# A helical minibinder on an archaeal Roadblock/LAMTOR2 domain

The surface at issue belonged to an archaeal Roadblock/LAMTOR2 domain-containing protein: one face of a helix, a neighbouring loop and a segment near the N-terminus. A 64-residue minibinder covered it with its first and third helices.

Target sequence: MATGKATFQGRQQGINMADVASIEEVLTGLEEYPGVSEAVLVSRSGMHIAGNVPKGAHAETYVAMFAILLGAAETAISELKEKLDTVVINLERSRVMIVNNGPKALFVLRVTPDIDFNGLGDKLGEISQKLEGFL

Starting binder: MEFHEKFSKARKRLFKILDDTPEEELDARVEELVAEYRGDPKFFILFSLSAALVLKEYREWRNQ

Backbone model:
């Protein structure tokens, strides 16, 4: 075992350090998409997997709160018989997008208000497919 | 104490419970930890939710 006696915190959802580097490389493409300020991949328990939170943010709180929010949103819409894709939070000068990435993870993006939603959605689909092998 | 500092400390205590506590006692120990924060309703609610999500992921991780 690469970590000796494993602890839960030391092995976030079974993702090893080599896979983290590969995930970071994939997320670089998302962070470079026009209109994306920050992008972070977060476990469903609200633990940081890869990517960046806004400068000056308290990362542990930031990622944990969005995981809670996504879970609550999924529960709220459960009677509609549709899958939740995205929660959008409109701020004064930006938007935060909480994006479902399956049972193991979610994305949190901070974006400009005029971002191309359809183009971004296509990019997220591409990235999600690349991540399937790691999550 | 600032929310983020309190949250970080509470999460560390939760992870130690996960590391040290057998399954049979786990729910009770997590409930005890969460209950310490009942006097701060906003923190209590948010940490309770976070703890529930973490506990679920921990159990999934253990079963691998």
């Amino acid at each position: 075992m690469a970590t000796g006696k494993a602890t839960f915190q030391g092995r976030q959802q079974g993702i090893n350090m080599a896979d983290v580097a590969s995930i970071e490389e994939v997320l670089t493409g998302l962070e470079e998409y026009p209109g994306v300020s920050e992008a972070v991949l977060v476990s469903r328990s609200g633990m940081h997997i890869a990517g960046n939170v806004p400068k000056g943010a308290h990362a542990e709180t930031y990622v944990a709160m969005f995981a809670i929010l996504l879970g609550a949103a999924e529960t709220a819409i459960s009677e509609l018989k549709e899958k939740l894709d995205t929660v959008v939070i409109n701020l004064e000068r930006s938007r935060v997008m909480i994006v479902n990435n399956g049972p193991k993870a979610l994305f949190v993006l901070r974006v400009t208000p005029d971002i191309d939603f359809n183009g971004l959605g296509d990019k997220l689909g591409e990235i999600s497919q690349k991540l399937e092998g790691f999550l | 104490m600032e929310f983020h500092e309190k949250f970080s400390k509470a999460r560390k205590r939760l992870f130690k419970i996960l590391d040290d506590t057998p399954e049979e006692e786990l729910d009770a120990r997590v409930e005890e930890l969460v209950a310490e924060y009942r006097g701060d309703p906003k923190f209590f609610i948010l940490f309770s939710l976070s703890a529930a999500l973490v506990l679920k992921e921990y159990r999934e991780w253990r079963n691998q």

Every structure and binding effect here came from computation, not experiment. Each mutant was compared with its parent, the best design up to that point. Residues are the binder's unless marked as the target's.

## Around the target's Ser45 loop

The first mutant combined R11K and E57K. Arg11, in helix 1, had hydrogen-bonded to the target's Gly46 backbone, and Glu57, in helix 3, to its Ser43 and Ser45. In silico, this looked like a downgrade. The lysines touched the target's Glu60 and Gln13 but lost those bonds, plausibly because lysine cannot copy arginine's geometry or accept hydrogen bonds like glutamate.

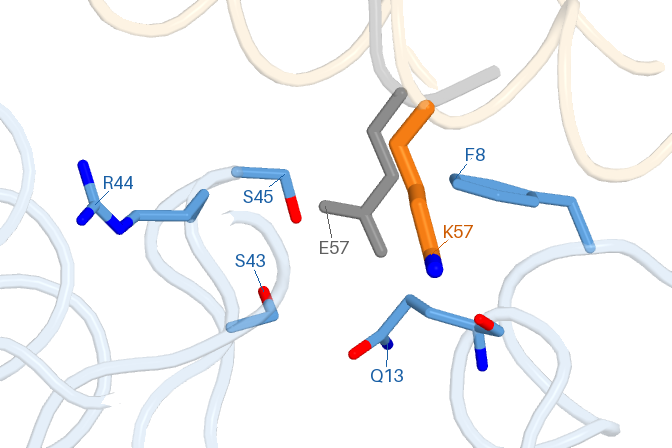
E57K beside target Phe8, Gln13, Ser43 and Ser45, with the old side chain gray, the new one orange and target residues blue. Each close-up shows one of several predicted models, with close polar atoms joined by dashes; the text goes by what most predictions agree on, which may be fewer bonds.

Next came L53E, E57M and Y58H. Leu53 had rested on the target's Ala67 and Ile68, and Glu57 and Tyr58 on its Phe8. With these included, the binder was predicted to underperform the parent. Met57 and His58 still met that ring, but methionine made no hydrogen bonds and Glu53 only grazed the loop. Both polar and greasy contacts probably suffered.

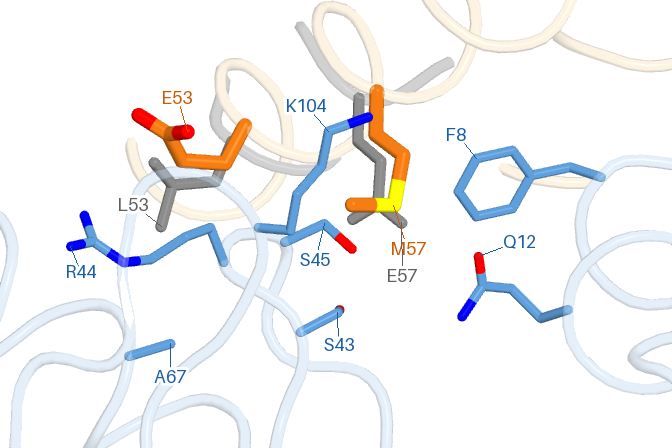
E57M and L53E with target Phe8, Ser43, Ser45 and Ala67.

L18G and K42L replaced a leucine touching the target's Phe8 and a lysine with no steady contact. The computed affinity trailed the parent's. Neither new residue engaged the target, and glycine may have both removed packing and loosened helix 1.

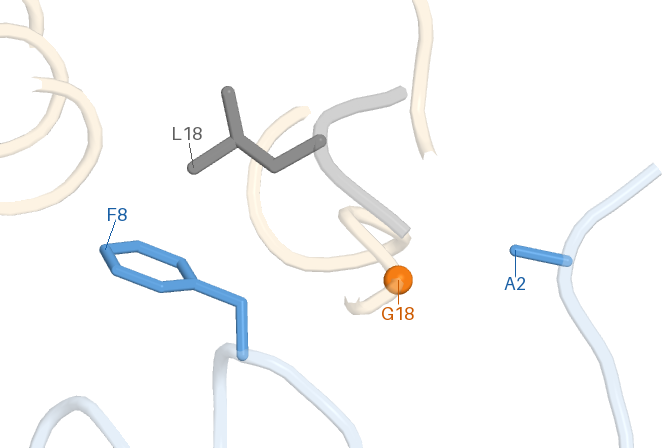
L18G near target Ala2 and Phe8, with the old binder laid onto the new pose.

R11A and L53I altered the arginine bonded to the target's Gly46 and the leucine on its Ala67 and Ile68. The prediction was a large setback. No reliable pose emerged, so the loss of arginine's reach could only be suspected.

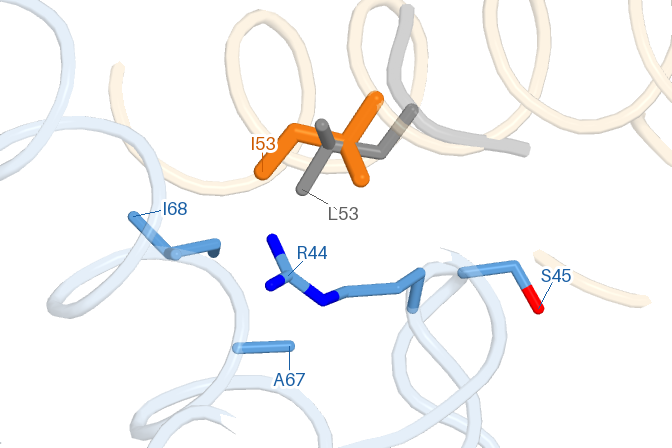
L53I with target Arg44, Ser45, Ala67 and Ile68.

## Along the target's helix

F7I, F15Y and L46N changed three hydrophobic residues. Phe7 had lain on the target's Thr61, Ala64 and Met65, Phe15 on its Phe8, Gln9 and Met47, and Leu46 on its Met65. Modelling indicated a major downgrade, without a trustworthy pose. Smaller or more polar side chains probably suited these patches poorly, though none could be singled out.

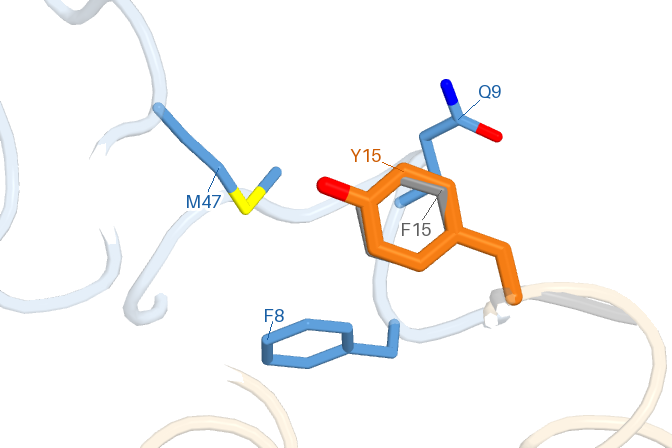
F15Y by target Phe8, Gln9 and Met47, with the mutant laid onto the earlier design's pose.

R11E alone reversed the charge of the residue bonded to the target's Gly46 backbone. This binder was expected to fall far short of the parent, and its placement was uncertain. Glutamate cannot donate that bond and was probably repelled by the target's nearby Glu60.

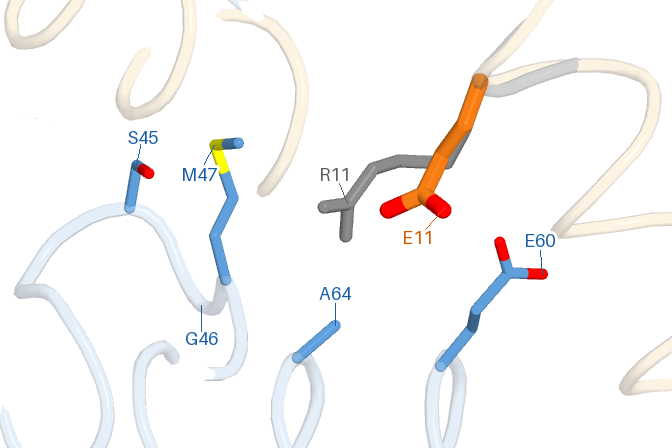
R11E near target Gly46 and Glu60, with the mutant laid onto the earlier design's pose.

F3K and S50R replaced a ring on the target's Thr61 and a serine brushing its Ala64 and Ile68. Predicted affinity fell far below the parent's, with no dependable pose. Lost aromatic packing or a bulky charge crowding the interface could have been responsible.

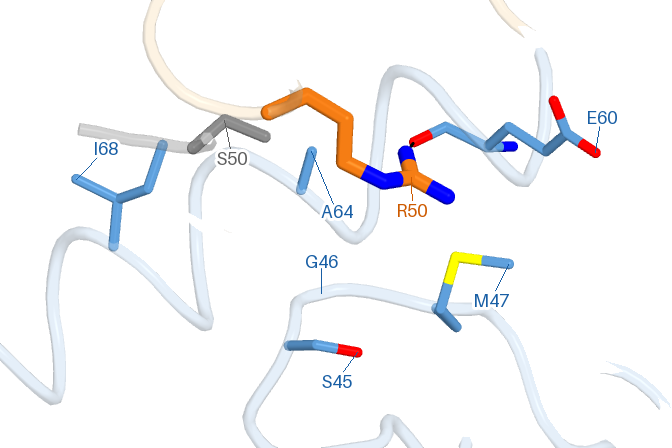
S50R with target Ser45, Glu60, Ala64 and Ile68.

H4E replaced a histidine that touched and hydrogen-bonded to the target's His58. The computed verdict was a setback. Glu4 contacted the target's His58 and Thr61 without that bond, and its charge may have been unwelcome near the target's Glu60.

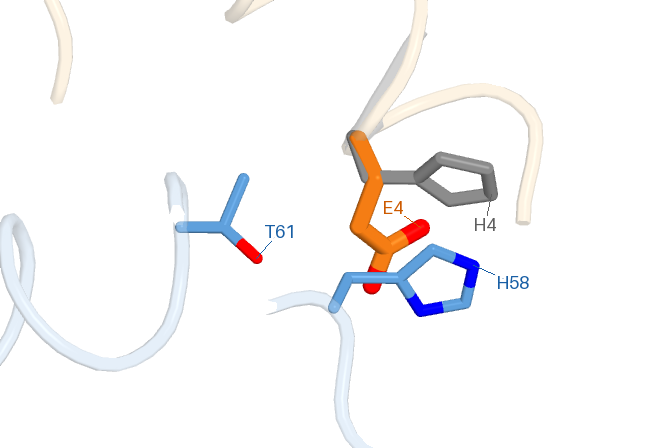
H4E with target His58 and Thr61.

L49Y changed a helix 3 leucine that touched only the target's Ile68. In silico, it looked like an upgrade, and it became the parent. Tyr49 kept that contact, extended to the target's Gly71 and Ala72, and hydrogen-bonded to both backbones. Such small residues leave backbone accessible, which probably suited a long ring tipped with a hydroxyl.

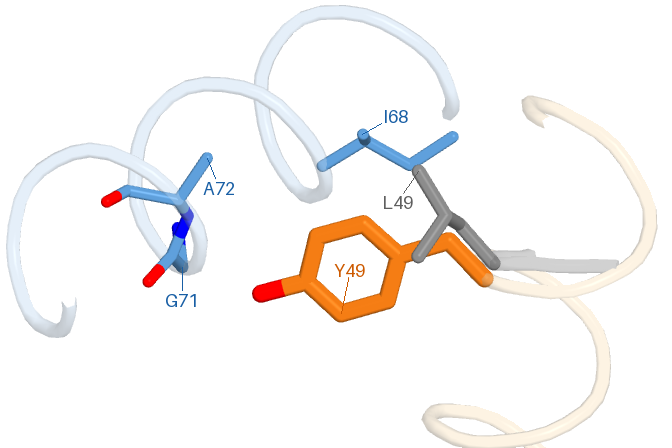
L49Y with target Ile68, Gly71 and Ala72.

## Between the target's N-terminal segment and helix

S8R and W61K replaced a serine hydrogen-bonded to the target's Glu60 and a tryptophan spread over its Ala6, Thr7, Phe8 and Arg11. With both, the binder was predicted to lag behind the parent. Arg8 scarcely reached the glutamate despite its complementary charge, and Lys61 found no steady partner. Both positions seemed to depend on shape.

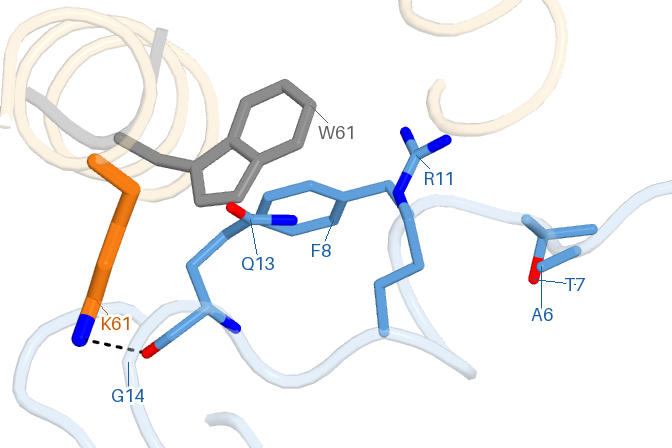
W61K with target Ala6, Thr7, Phe8 and Arg11.

L53I was then tried alone, where leucine now touched the target's Ser45 and Ile68. Its modelled affinity trailed the parent's. Ile53 kept only the serine contact, and Tyr49 lost its bond to the target's Ala72. Branching close to the backbone apparently filled this space less well.

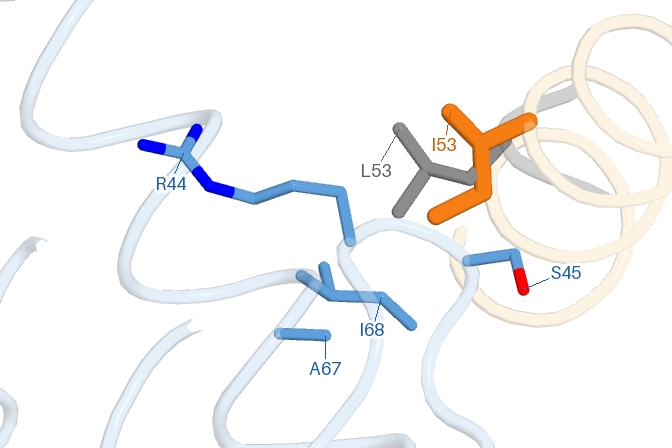
L53I with target Ser45, Ala67 and Ile68.

F15K, Y49L and W61F changed three aromatics: Phe15 on the target's Phe8, Gln9 and Met47, Tyr49 on its helix, and Trp61 on its N-terminal segment. The prediction amounted to a setback. Lys15 retained only the target's Met47, Leu49 only its Ile68, and Phe61 shifted to its Arg11 and Gln12. Reduced coverage and tyrosine's lost bonds were likely costs.

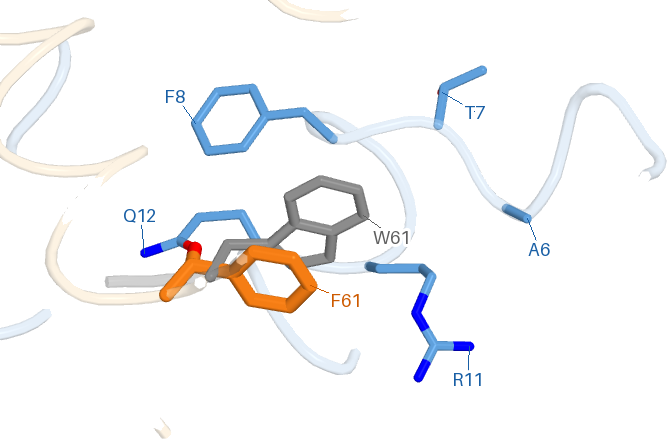
W61F with target Ala6, Thr7, Phe8, Arg11 and Gln12.

L46V and E57Q altered the leucine on the target's Met65 and the glutamate bonded to its Gln12, Ser43 and Ser45. Computation suggested a severe downgrade, with no convincing pose. Glutamine is a weaker acceptor, but lysine and methionine had allowed a pose, so the shorter valine may have contributed.

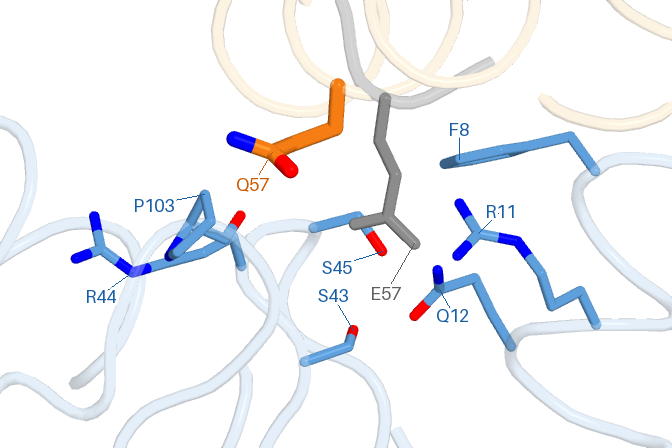
E57Q with target Phe8, Gln12, Ser43 and Ser45.

## The middle of helix 3 and the binder's periphery

V34I, S50N and L53Q came together. Val34, in helix 2, made no steady contact, Ser50 skimmed the target's Ile68, and Leu53 touched its Ser45 and Ile68. This mutant was predicted to outbind the parent and replaced it. Ile34 stayed out of contact, while Asn50 and Gln53 both touched the target's Ile68 and bonded to its Ser45 and Ala67 backbones, respectively. Arg11 also gained a salt bridge with the target's Glu60. The amides probably satisfied exposed backbone groups, although no replacement was isolated.

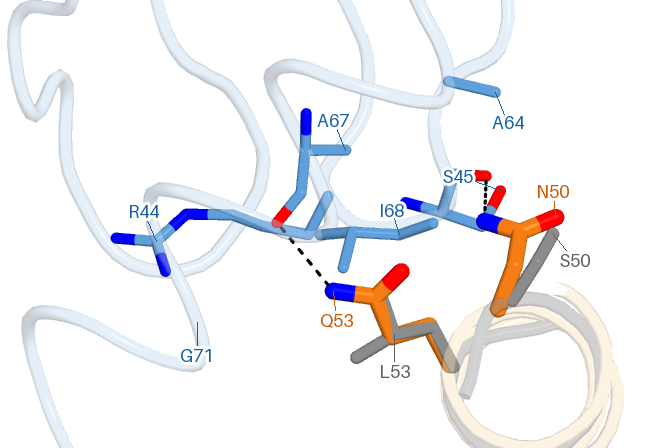
L53Q and S50N with target Ser45, Ala67 and Ile68.

K9A and K16A replaced two helix 1 lysines with no steady target contact. The computed affinity exceeded the parent's, and both were carried forward. The alanines made no contacts either, leaving the gain unexplained, though alanine's preference for helices may have helped.

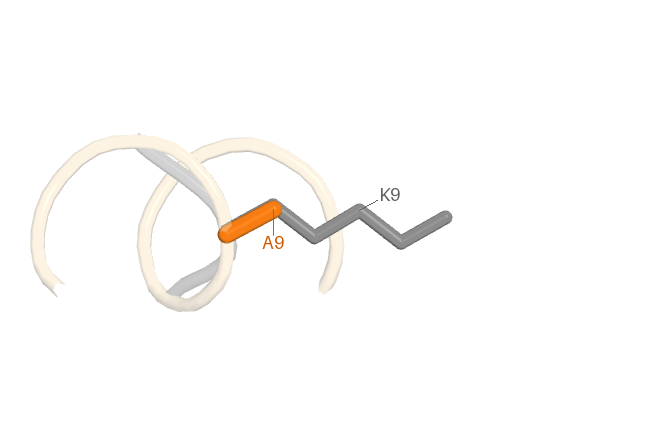
K9A, with no target residue close enough to be drawn.

D19E and Q53V changed an aspartate on the target's Thr7 and the glutamine bonded to its Ala67 backbone. The forecast was a setback. Glu19 hardly met the threonine, Val53 touched only the target's Ser45, and Tyr49 lost both backbone bonds. As with isoleucine, early branching at position 53 may have unsettled the neighbouring tyrosine.

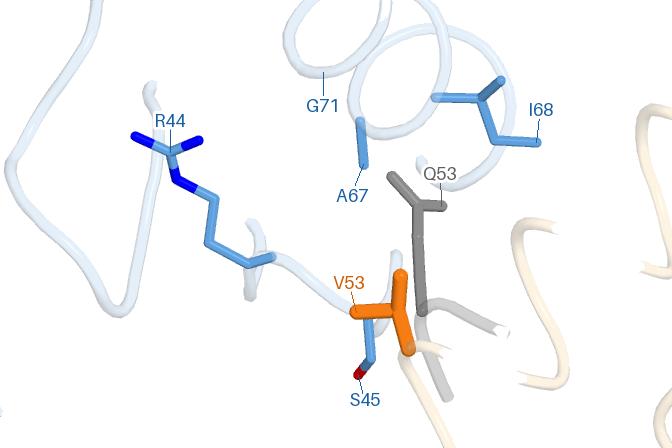
Q53V with target Ser45, Ala67, Ile68 and Gly71.

F7K and E57Q replaced the ring on the target's Ala64 and Met65 and the glutamate bonded to its Gln13, Ser43 and Ser45. In silico, this was a steep downgrade, and no credible pose was found. A charge on a greasy patch and weakened hydrogen bonding were both plausible causes.

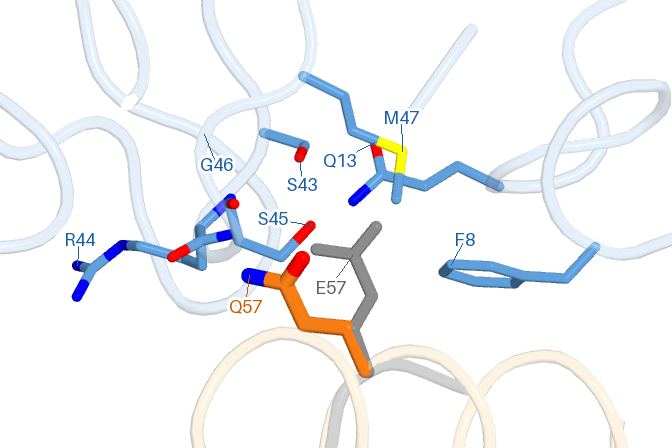
E57Q near target Gln13, Ser43 and Ser45, with the mutant laid onto the earlier design's pose.

## What this target wants from a binder

The best design carried K9A, K16A, V34I, L49Y, S50N and L53Q. It was predicted to bind far better than the start, with a confidently modelled interface.

Final binder: MEFHEKFSAARKRLFAILDDTPEEELDARVEELIAEYRGDPKFFILFSYNAAQVLKEYREWRNQ

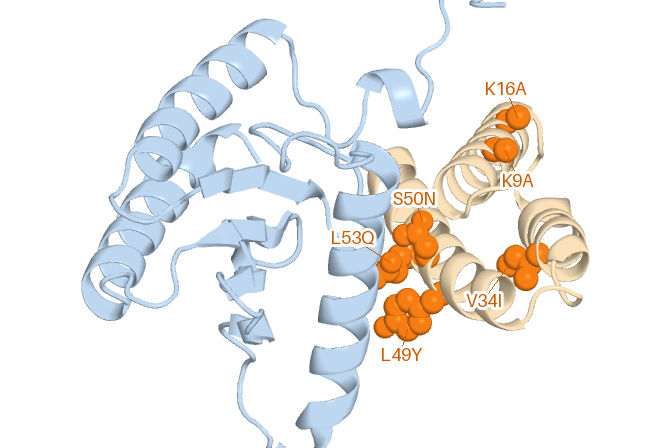
The final complex, with the target pale blue, the binder pale orange and side chains that differ from the start as orange spheres.

The predictions favored hydrophobic coverage joined to well-placed hydrogen bonds. Phe3, Phe7 and Leu46 covered the target's helix, while Phe15, Leu18, Tyr58 and Trp61 surrounded its Phe8. Around the target's loop and Glu60, the preferred partners were Arg11, Ser8 and Glu57, with histidine nearby at position 4. Tyrosine at 49 and neutral amides at 50 and 53 combined packing on the target's Ile68 with bonds to its backbone.

Single replacements supported Tyr49 and argued against glutamate at 4 or 11 and isoleucine at 53. Less directly, because those changes came in groups, the predictions disfavored valine at 53, arginine at 50, replacing Glu57, and trading the interface's aromatic rings for lysines or smaller side chains.